Target, an SCP2 domain-containing protein from a Deltaproteobacteria bacterium: MKFNNAKEVFERMPESFDSEAAEGVNVVYQFNINDATPADYTVKIKDGALEVSAGVHENPTLNLSMSEENWLKLVEGKLNPAMAFMSGKIKAKGDLFVAQKFGTYFKLS

Starting design, a 92-residue minibinder: SEEEFLKNLFEILYFEQLYRINELVEEGREERGLDSEEDLEEIERIFGKREDRLKEVREKIEEGEDVEEAIKEQEEIFDELRDDLKEFVYGN

Predicted structure:
Amino acid sequence: MKFNNAKEVFERMPESFDSEAAEGVNVVYQFNINDATPADYTVKIKDGALEVSAGVHENPTLNLSMSEENWLKLVEGKLNPAMAFMSGKIKAKGDLFVAQKFGTYFKLS
Amino acid sequence: SEEEFLKNLFEILYFEQLYRINELVEEGREERGLDSEEDLEEIERIFGKREDRLKEVREKIEEGEDVEEAIKEQEEIFDELRDDLKEFVYGN
Repeated sequence: MKFNNAKEVFERMPESFDSEAAEGVNVVYQFNINDATPADYTVKIKDGALEVSAGVHENPTLNLSMSEENWLKLVEGKLNPAMAFMSGKIKAKGDLFVAQKFGTYFKLS
Repeated sequence: SEEEFLKNLFEILYFEQLYRINELVEEGREERGLDSEEDLEEIERIFGKREDRLKEVREKIEEGEDVEEAIKEQEEIFDELRDDLKEFVYGN
């Protein structure tokens, strides 16, 4: 278990970010971890640069919502994203292709 | 190219199936009251019966082997999943 809560995951995203994988990418992910504090995080990826902040972006490319438990399971590789979406554990508004690509911008084993 | 077209078709159909399945699950939850821990476990069991097959089909597409057959197999797997889910949602 690498993370204790949702906030820790977002704060440590820069540690695993792969700027080369994100070259040419221009996307804004809006995360709502509905039982966490803070609950809202904006993750911006633009031309190999990563910006992570608490709060709600005015016009995100994709909105993702889930519980803190499911967020931790997802980042730990214990929750299949497609199954989670189909079952409603992850709610998504936007392009699921964009959602599927999120993990590819990070160096995770 | 034809191969590139078929790989794109695979992805379009895949995401369409995810949305259709999600719509059915949400209907079961919101309209039929299927929102208990036991209901979630049954939905996960229904999904779980197809997880390995879906993974194998995607591997075929990514490797470029038998792409047309892989597309057909994907559709069959989701048809089975949807049928089981409909029985759970509407048969209860």

The site on the target comprised helical residues A82, M83, F85, M86, S87, L96, F97 and Q100, loop residues N80, G88 and K89, and strand residue K91. It offered a largely hydrophobic surface with polar groups around it, which the binder met with helices 1 and 2. All structures and binding effects described here were predicted by computation, and none was measured. Mutations are in the binder, and target residues are identified as such.

## Step 1

F15L/N22T was predicted to be strongly deleterious, and no reliable complex was obtained. In helix 1, F15 had rested against target L96, F97 and Q100, while N22 had hydrogen-bonded to the target F85 backbone. The shorter threonine may have been unable to reach that backbone, although the two effects were not separated.

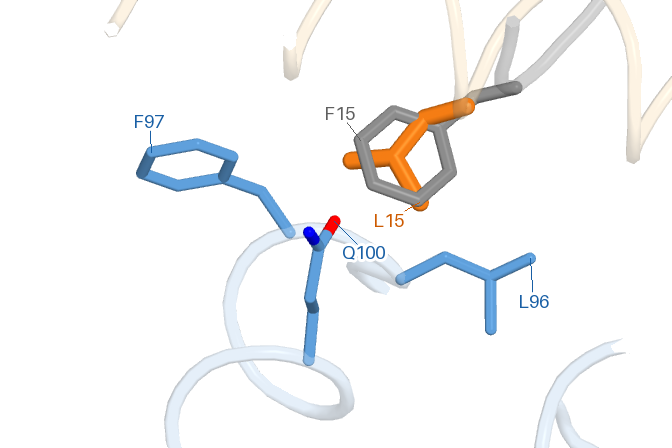
F15L beside target L96, F97 and Q100, with the old side chain gray, the new one orange and target residues blue. The close-ups each come from a single predicted structure, whose polar contacts are dashed; the text goes by what most predictions agree on, which may be fewer bonds.

## Step 2

Y14A/N22F was much less likely to bind, by the model, which could not place it with confidence. Y14 had only grazed target A82 and Q100. Phenylalanine cannot reproduce the side-chain hydrogen bond of N22, making position 22 the more plausible cause.

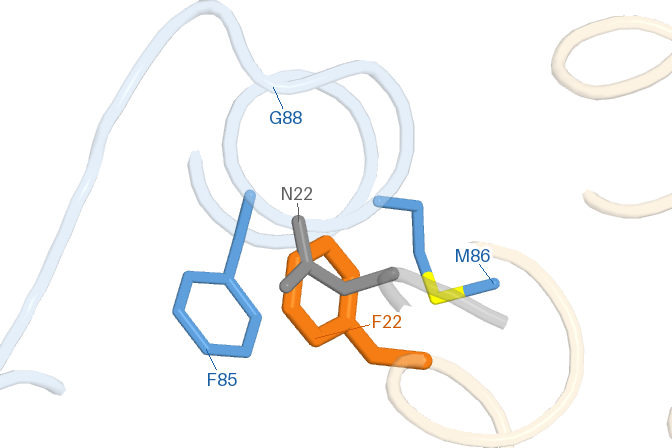
N22F with target F85, M86 and G88.

## Step 3

N22L/E26W/E51T was predicted to bind far more weakly, with no dependable binding mode. Leucine resembles asparagine in size but lacks its amide. The mutations also removed the E26 salt bridge to target K91 and shortened helix 2 residue 51, which had contacted target M83.

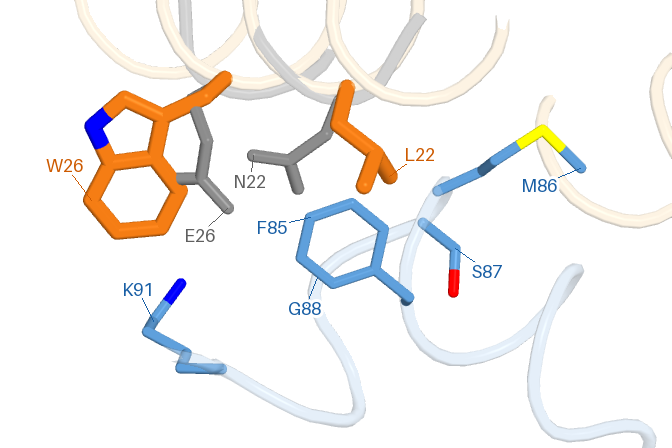
N22L/E26W, overlaid on the earlier design's pose, with target F85, M86, S87, G88 and K91.

## Step 4

F15K/R58I was predicted to be highly deleterious and left the binder's placement uncertain. R58, in helix 2, had made only marginal contact with target Q100. The greater cost probably came from putting a charge where F15 had covered hydrophobic target L96 and F97.

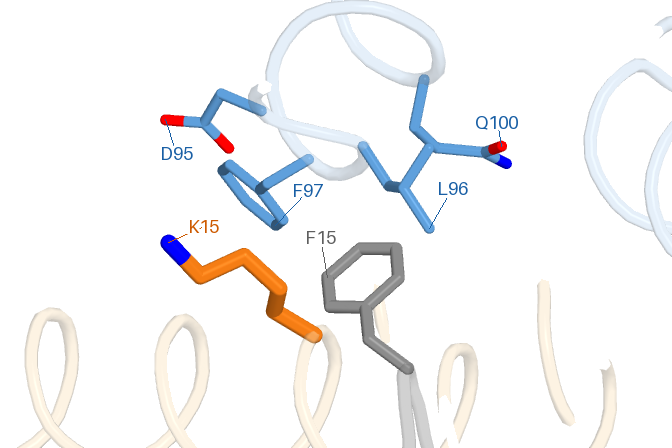
F15K with target D95, L96, F97 and Q100.

## Step 5

By the model, N22G/F78V was far less likely to bind, and no credible complex emerged. F78, in helix 3, had merely brushed target M86. Glycine removed the N22 amide and tends to destabilize helices. Four different replacements of N22 had now accompanied large losses, suggesting a need for its hydrogen bond, though each came with other mutations.

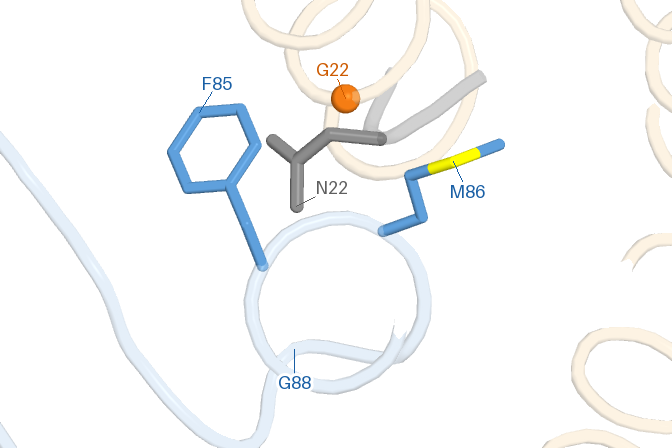
N22G near target F85, M86 and G88.

## Step 6

I21L/E51D/L54P was predicted to bind much more weakly and could not be positioned reliably. I21 and E51 had contacted target M86 and M83, respectively. L54 had no persistent target contact, but proline there may have distorted helix 2.

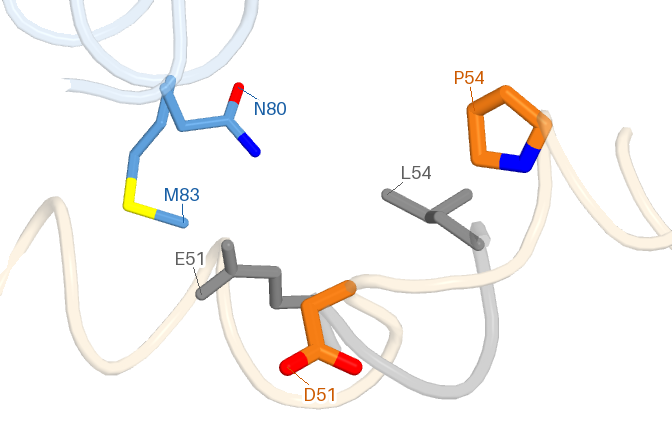
E51D/L54P with target N80 and M83.

## Step 7

K55E/I77L was predicted to be strongly beneficial and became the working design. K55, in helix 2, had lacked a stable partner on the target, whereas E55 hydrogen-bonded to target N80, whose amide suits a carboxylate. Position 77, in helix 3, stayed off the interface. Elsewhere, binder L54 gained contact with target M83, and binder F78 and L81 with target M86. A new polar anchor and closer packing may both have helped, but neither mutation was tested alone.

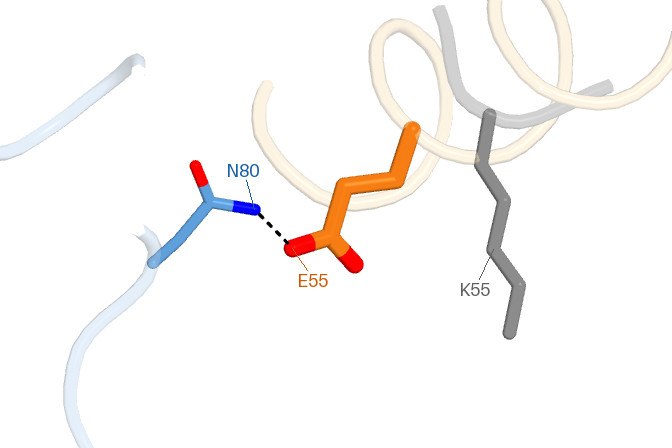
K55E beside target N80.

## Step 8

F15K/F47H/R58E was predicted to bind far more weakly than the new working design, without a trustworthy complex. Lysine again faced the target's L96/F97 patch. Histidine added polarity where F47, in helix 2, had lain against target M86 and S87, and the charge reversal removed an arginine that now hydrogen-bonded to target Q100. Any of these could have contributed.

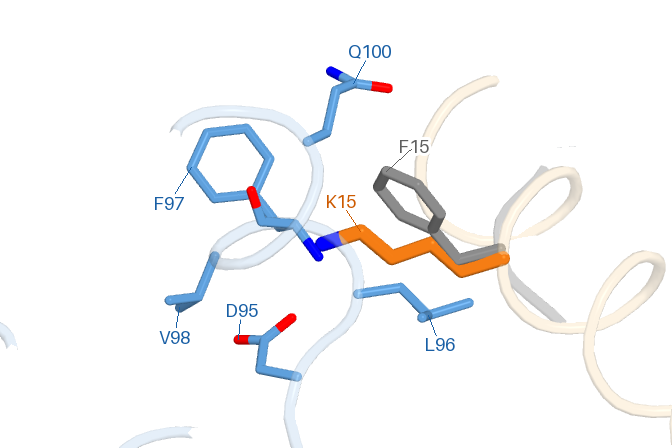
F15K, overlaid on the earlier design's pose, with target D95, L96, F97, V98 and Q100.

## Step 9

R29K/E73I was much less likely to bind, by the model. R29, in helix 1, had sat near the like charge of target K91, whereas K29 hydrogen-bonded to the target S87 backbone. Binder N22 also gained a bond to the target M86 backbone. However, binder L54, E55 and F78 lost their packing against target M83, N80 and M86, respectively. Position 73, in helix 3, had no lasting target contact either way, so the local changes did not readily explain the loss.

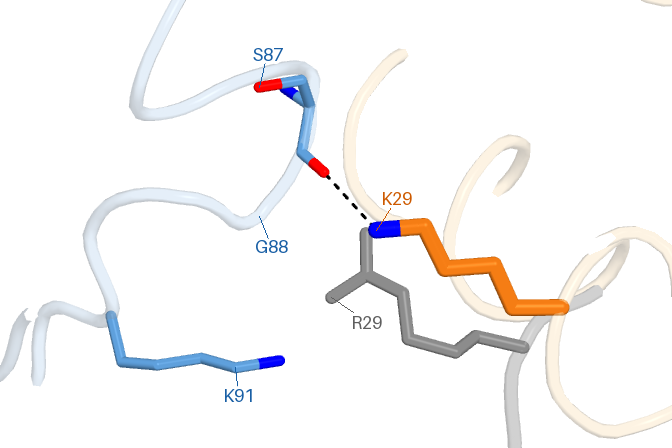
R29K with target S87, G88 and K91.

## Step 10

L18W/Y19R was predicted to be markedly deleterious, with no well-defined complex. In helix 1, L18 had nestled among target A82, F85, M86 and L96, where tryptophan may have been too bulky. Arginine replaced a tyrosine that had covered target F85 and L96 and hydrogen-bonded to the target G94 backbone.

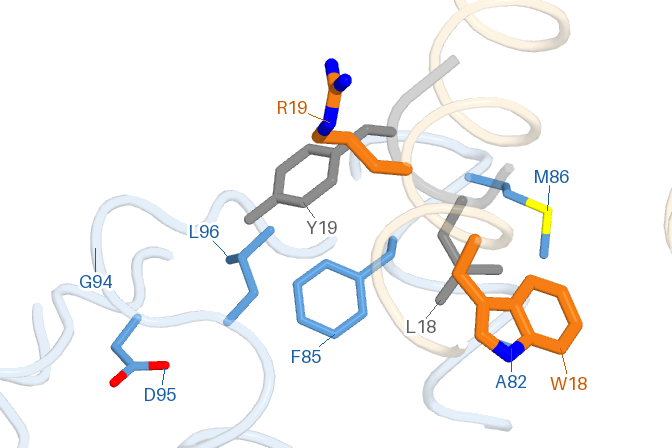
L18W/Y19R with target A82, F85, M86, G94, D95 and L96.

## Step 11

F15L/L18Q was predicted to bind more weakly. Both new side chains retained their predecessors' partners, while binder Y14 gained contact with target A82 and binder L81 lost target M86. Glutamine probably paid a penalty for burying its polar amide among hydrophobic residues, whereas leucine kept position 15 nonpolar.

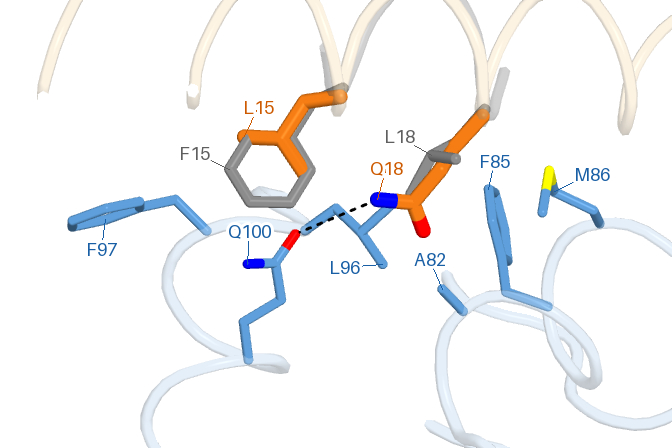
L18Q/F15L with target A82, F85, M86, L96, F97 and Q100.

## Step 12

Y19Q/R29K/F47I was predicted to be beneficial and became the working design. I47 kept the contacts of F47 with target M86 and S87 and added target M83, suggesting that a branched aliphatic side chain fitted these methionines well. K29 again bonded to the target S87 backbone, so the loss in step 9 was not inherent to this lysine. Q19 only skimmed target F85, giving up the tyrosine's packing and hydrogen bond.

Binder E51 gained a hydrogen bond to target N80, and binder E44 settled against target K89. Binder L18, L54 and E55 lost packing with target L96, M83 and N80, respectively. No single mutation could be credited.

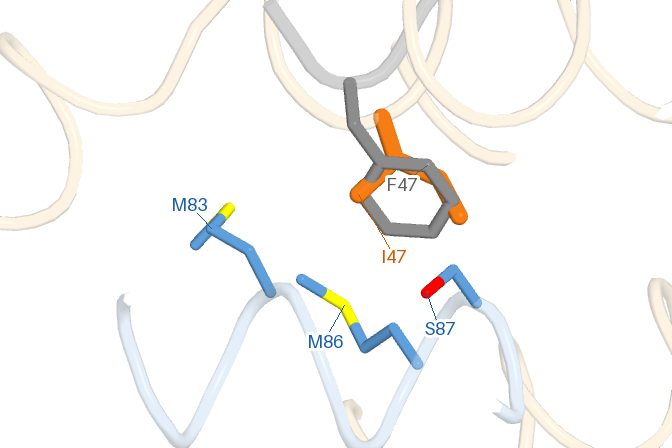
F47I with target M83, M86 and S87.

## Step 13

E44T/E51V was less likely to bind, by the model. Both helix 2 replacements contacted target M83, but T44 lost the salt bridge to target K89, and V51 lost the hydrogen bond to target N80. Contact with the methionine apparently did not compensate for these polar interactions.

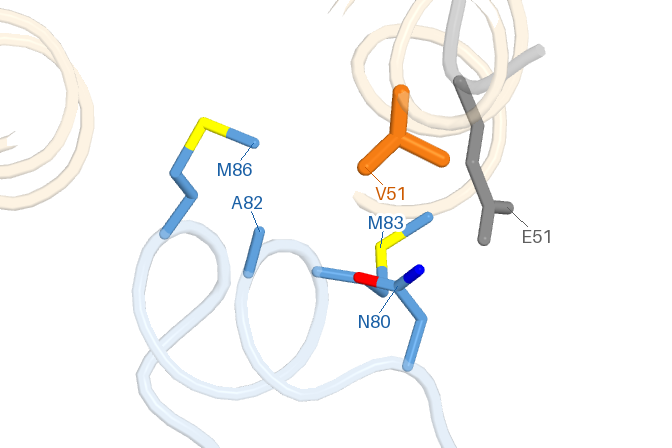
E51V with target N80, A82, M83 and M86.

## Step 14

E11M/E44L was predicted to be deleterious. L44 still lay against target K89 but could not form a salt bridge, again suggesting that the charge mattered. In helix 1, E11 had contacted target F97, whereas M11 only grazed target Q100. Binder L81 also lost contact with target M86.

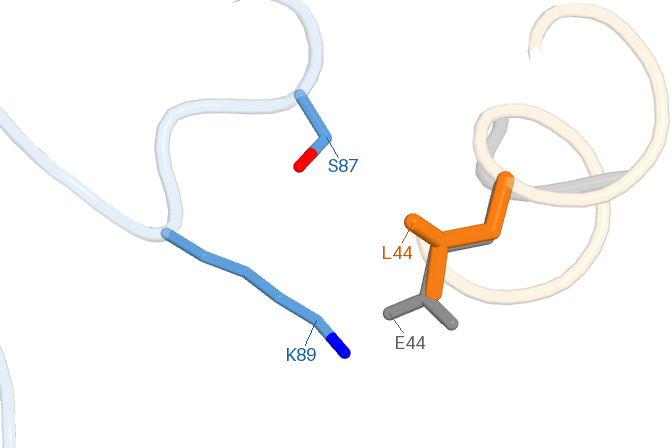
E44L with target S87 and K89.

## Step 15

F15L/L40Q was predicted to bind more tightly and was carried forward as the working design. L15 kept target L96 and F97 but no longer contacted target Q100, which gained a hydrogen bond from binder E11. In helix 2, L40 had made no sustained target contact, whereas the Q40 amide bonded to the target S87 backbone. Binder I43 also came to rest against that serine. Leucine was thus tolerated at position 15, pointing toward N22T and L18Q as the likelier liabilities in steps 1 and 11.

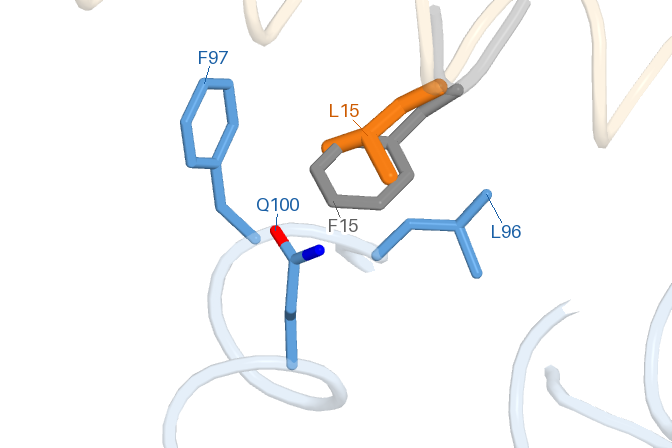
F15L with target L96, F97 and Q100.

## Step 16

L15I/L18G/I47L was predicted to be severely deleterious and yielded no convincing complex. Glycine removed the side chain that had covered target A82, F85 and M86, probably leaving a gap. The other mutations stayed hydrophobic but changed the branching against target L96/F97 and M83/M86/S87, with unknown individual effects.

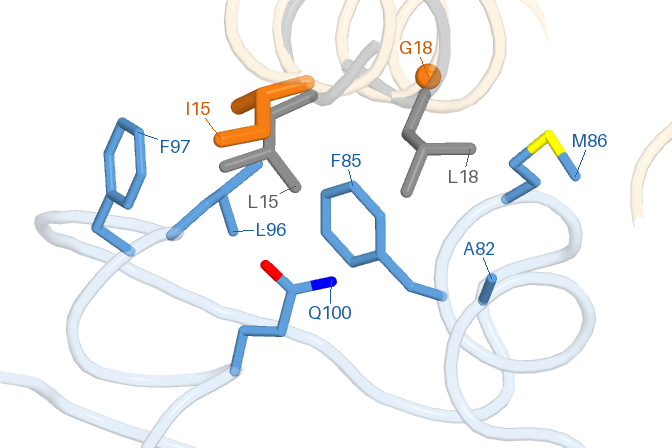
L15I/L18G, overlaid on the earlier design's pose, with target A82, F85, M86, L96, F97 and Q100.

## Step 17

L18K/E51A was predicted to bind much more weakly. K18 retained the leucine's contacts and hydrogen-bonded to target Q100, but brought a charge to a hydrophobic surface. A51 lost the bond to target N80 and scarcely reached target M83. Binder E55 also lost its bond to N80, and binder E44 its packing against target K89. Releasing both N80 anchors may have compounded the mismatch at position 18.

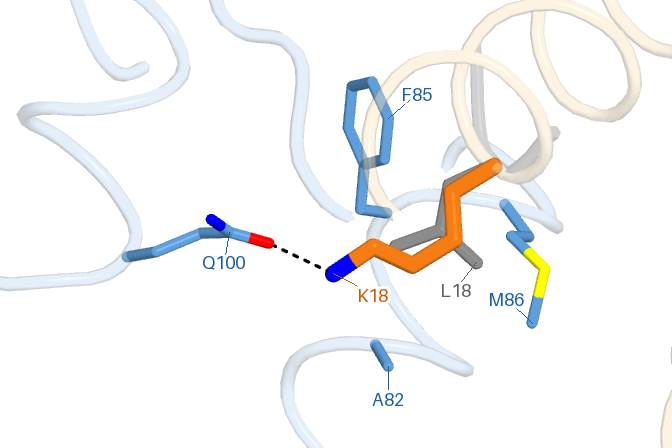
L18K with target A82, F85, M86 and Q100.

## Overall design and site preferences

The best design, from step 15, carried F15L/Y19Q/R29K/L40Q/F47I/K55E/I77L. Its interface was modelled with confidence, and it was predicted to bind far more tightly than the starting design.

Final sequence: SEEEFLKNLFEILYLEQLQRINELVEEGKEERGLDSEEDQEEIERIIGKREDRLEEVREKIEEGEDVEEAIKEQEELFDELRDDLKEFVYGN

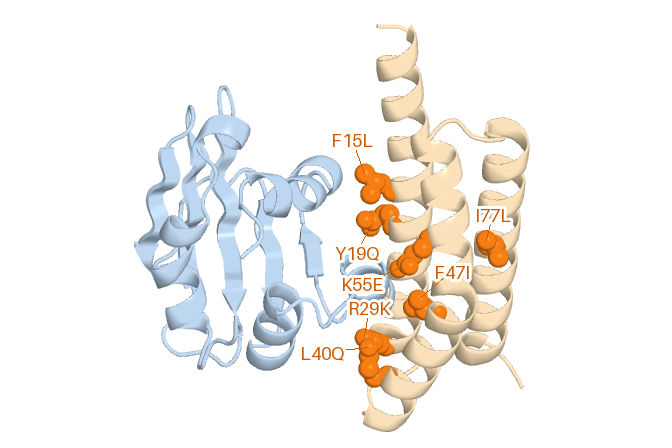
The final complex, with the target pale blue, the binder pale orange and side chains that differ from the start as orange spheres.

The predictions favored a hydrophobic center on the binder: leucine at 18 against target A82, F85 and M86, leucine or phenylalanine at 15 against target L96 and F97, and isoleucine at 47 against target M83, M86 and S87. Binder I12, I21, V25 and I43 extended this surface.

Around it, they favored polar side chains with specific partners. Binder N22 bonded to the target F85 backbone, and binder K29 and Q40 to the target S87 backbone. Glutamates paired with target Q100 from position 11, target K89 from 44, and target N80 from 51 and 55.

Because mutations were always combined, individual preferences remained inferences. The predictions argued against replacing N22, putting lysine at 15, using polar, charged, very large or very small residues at 18, removing the carboxylates at 44 and 51, or introducing proline into helix 2.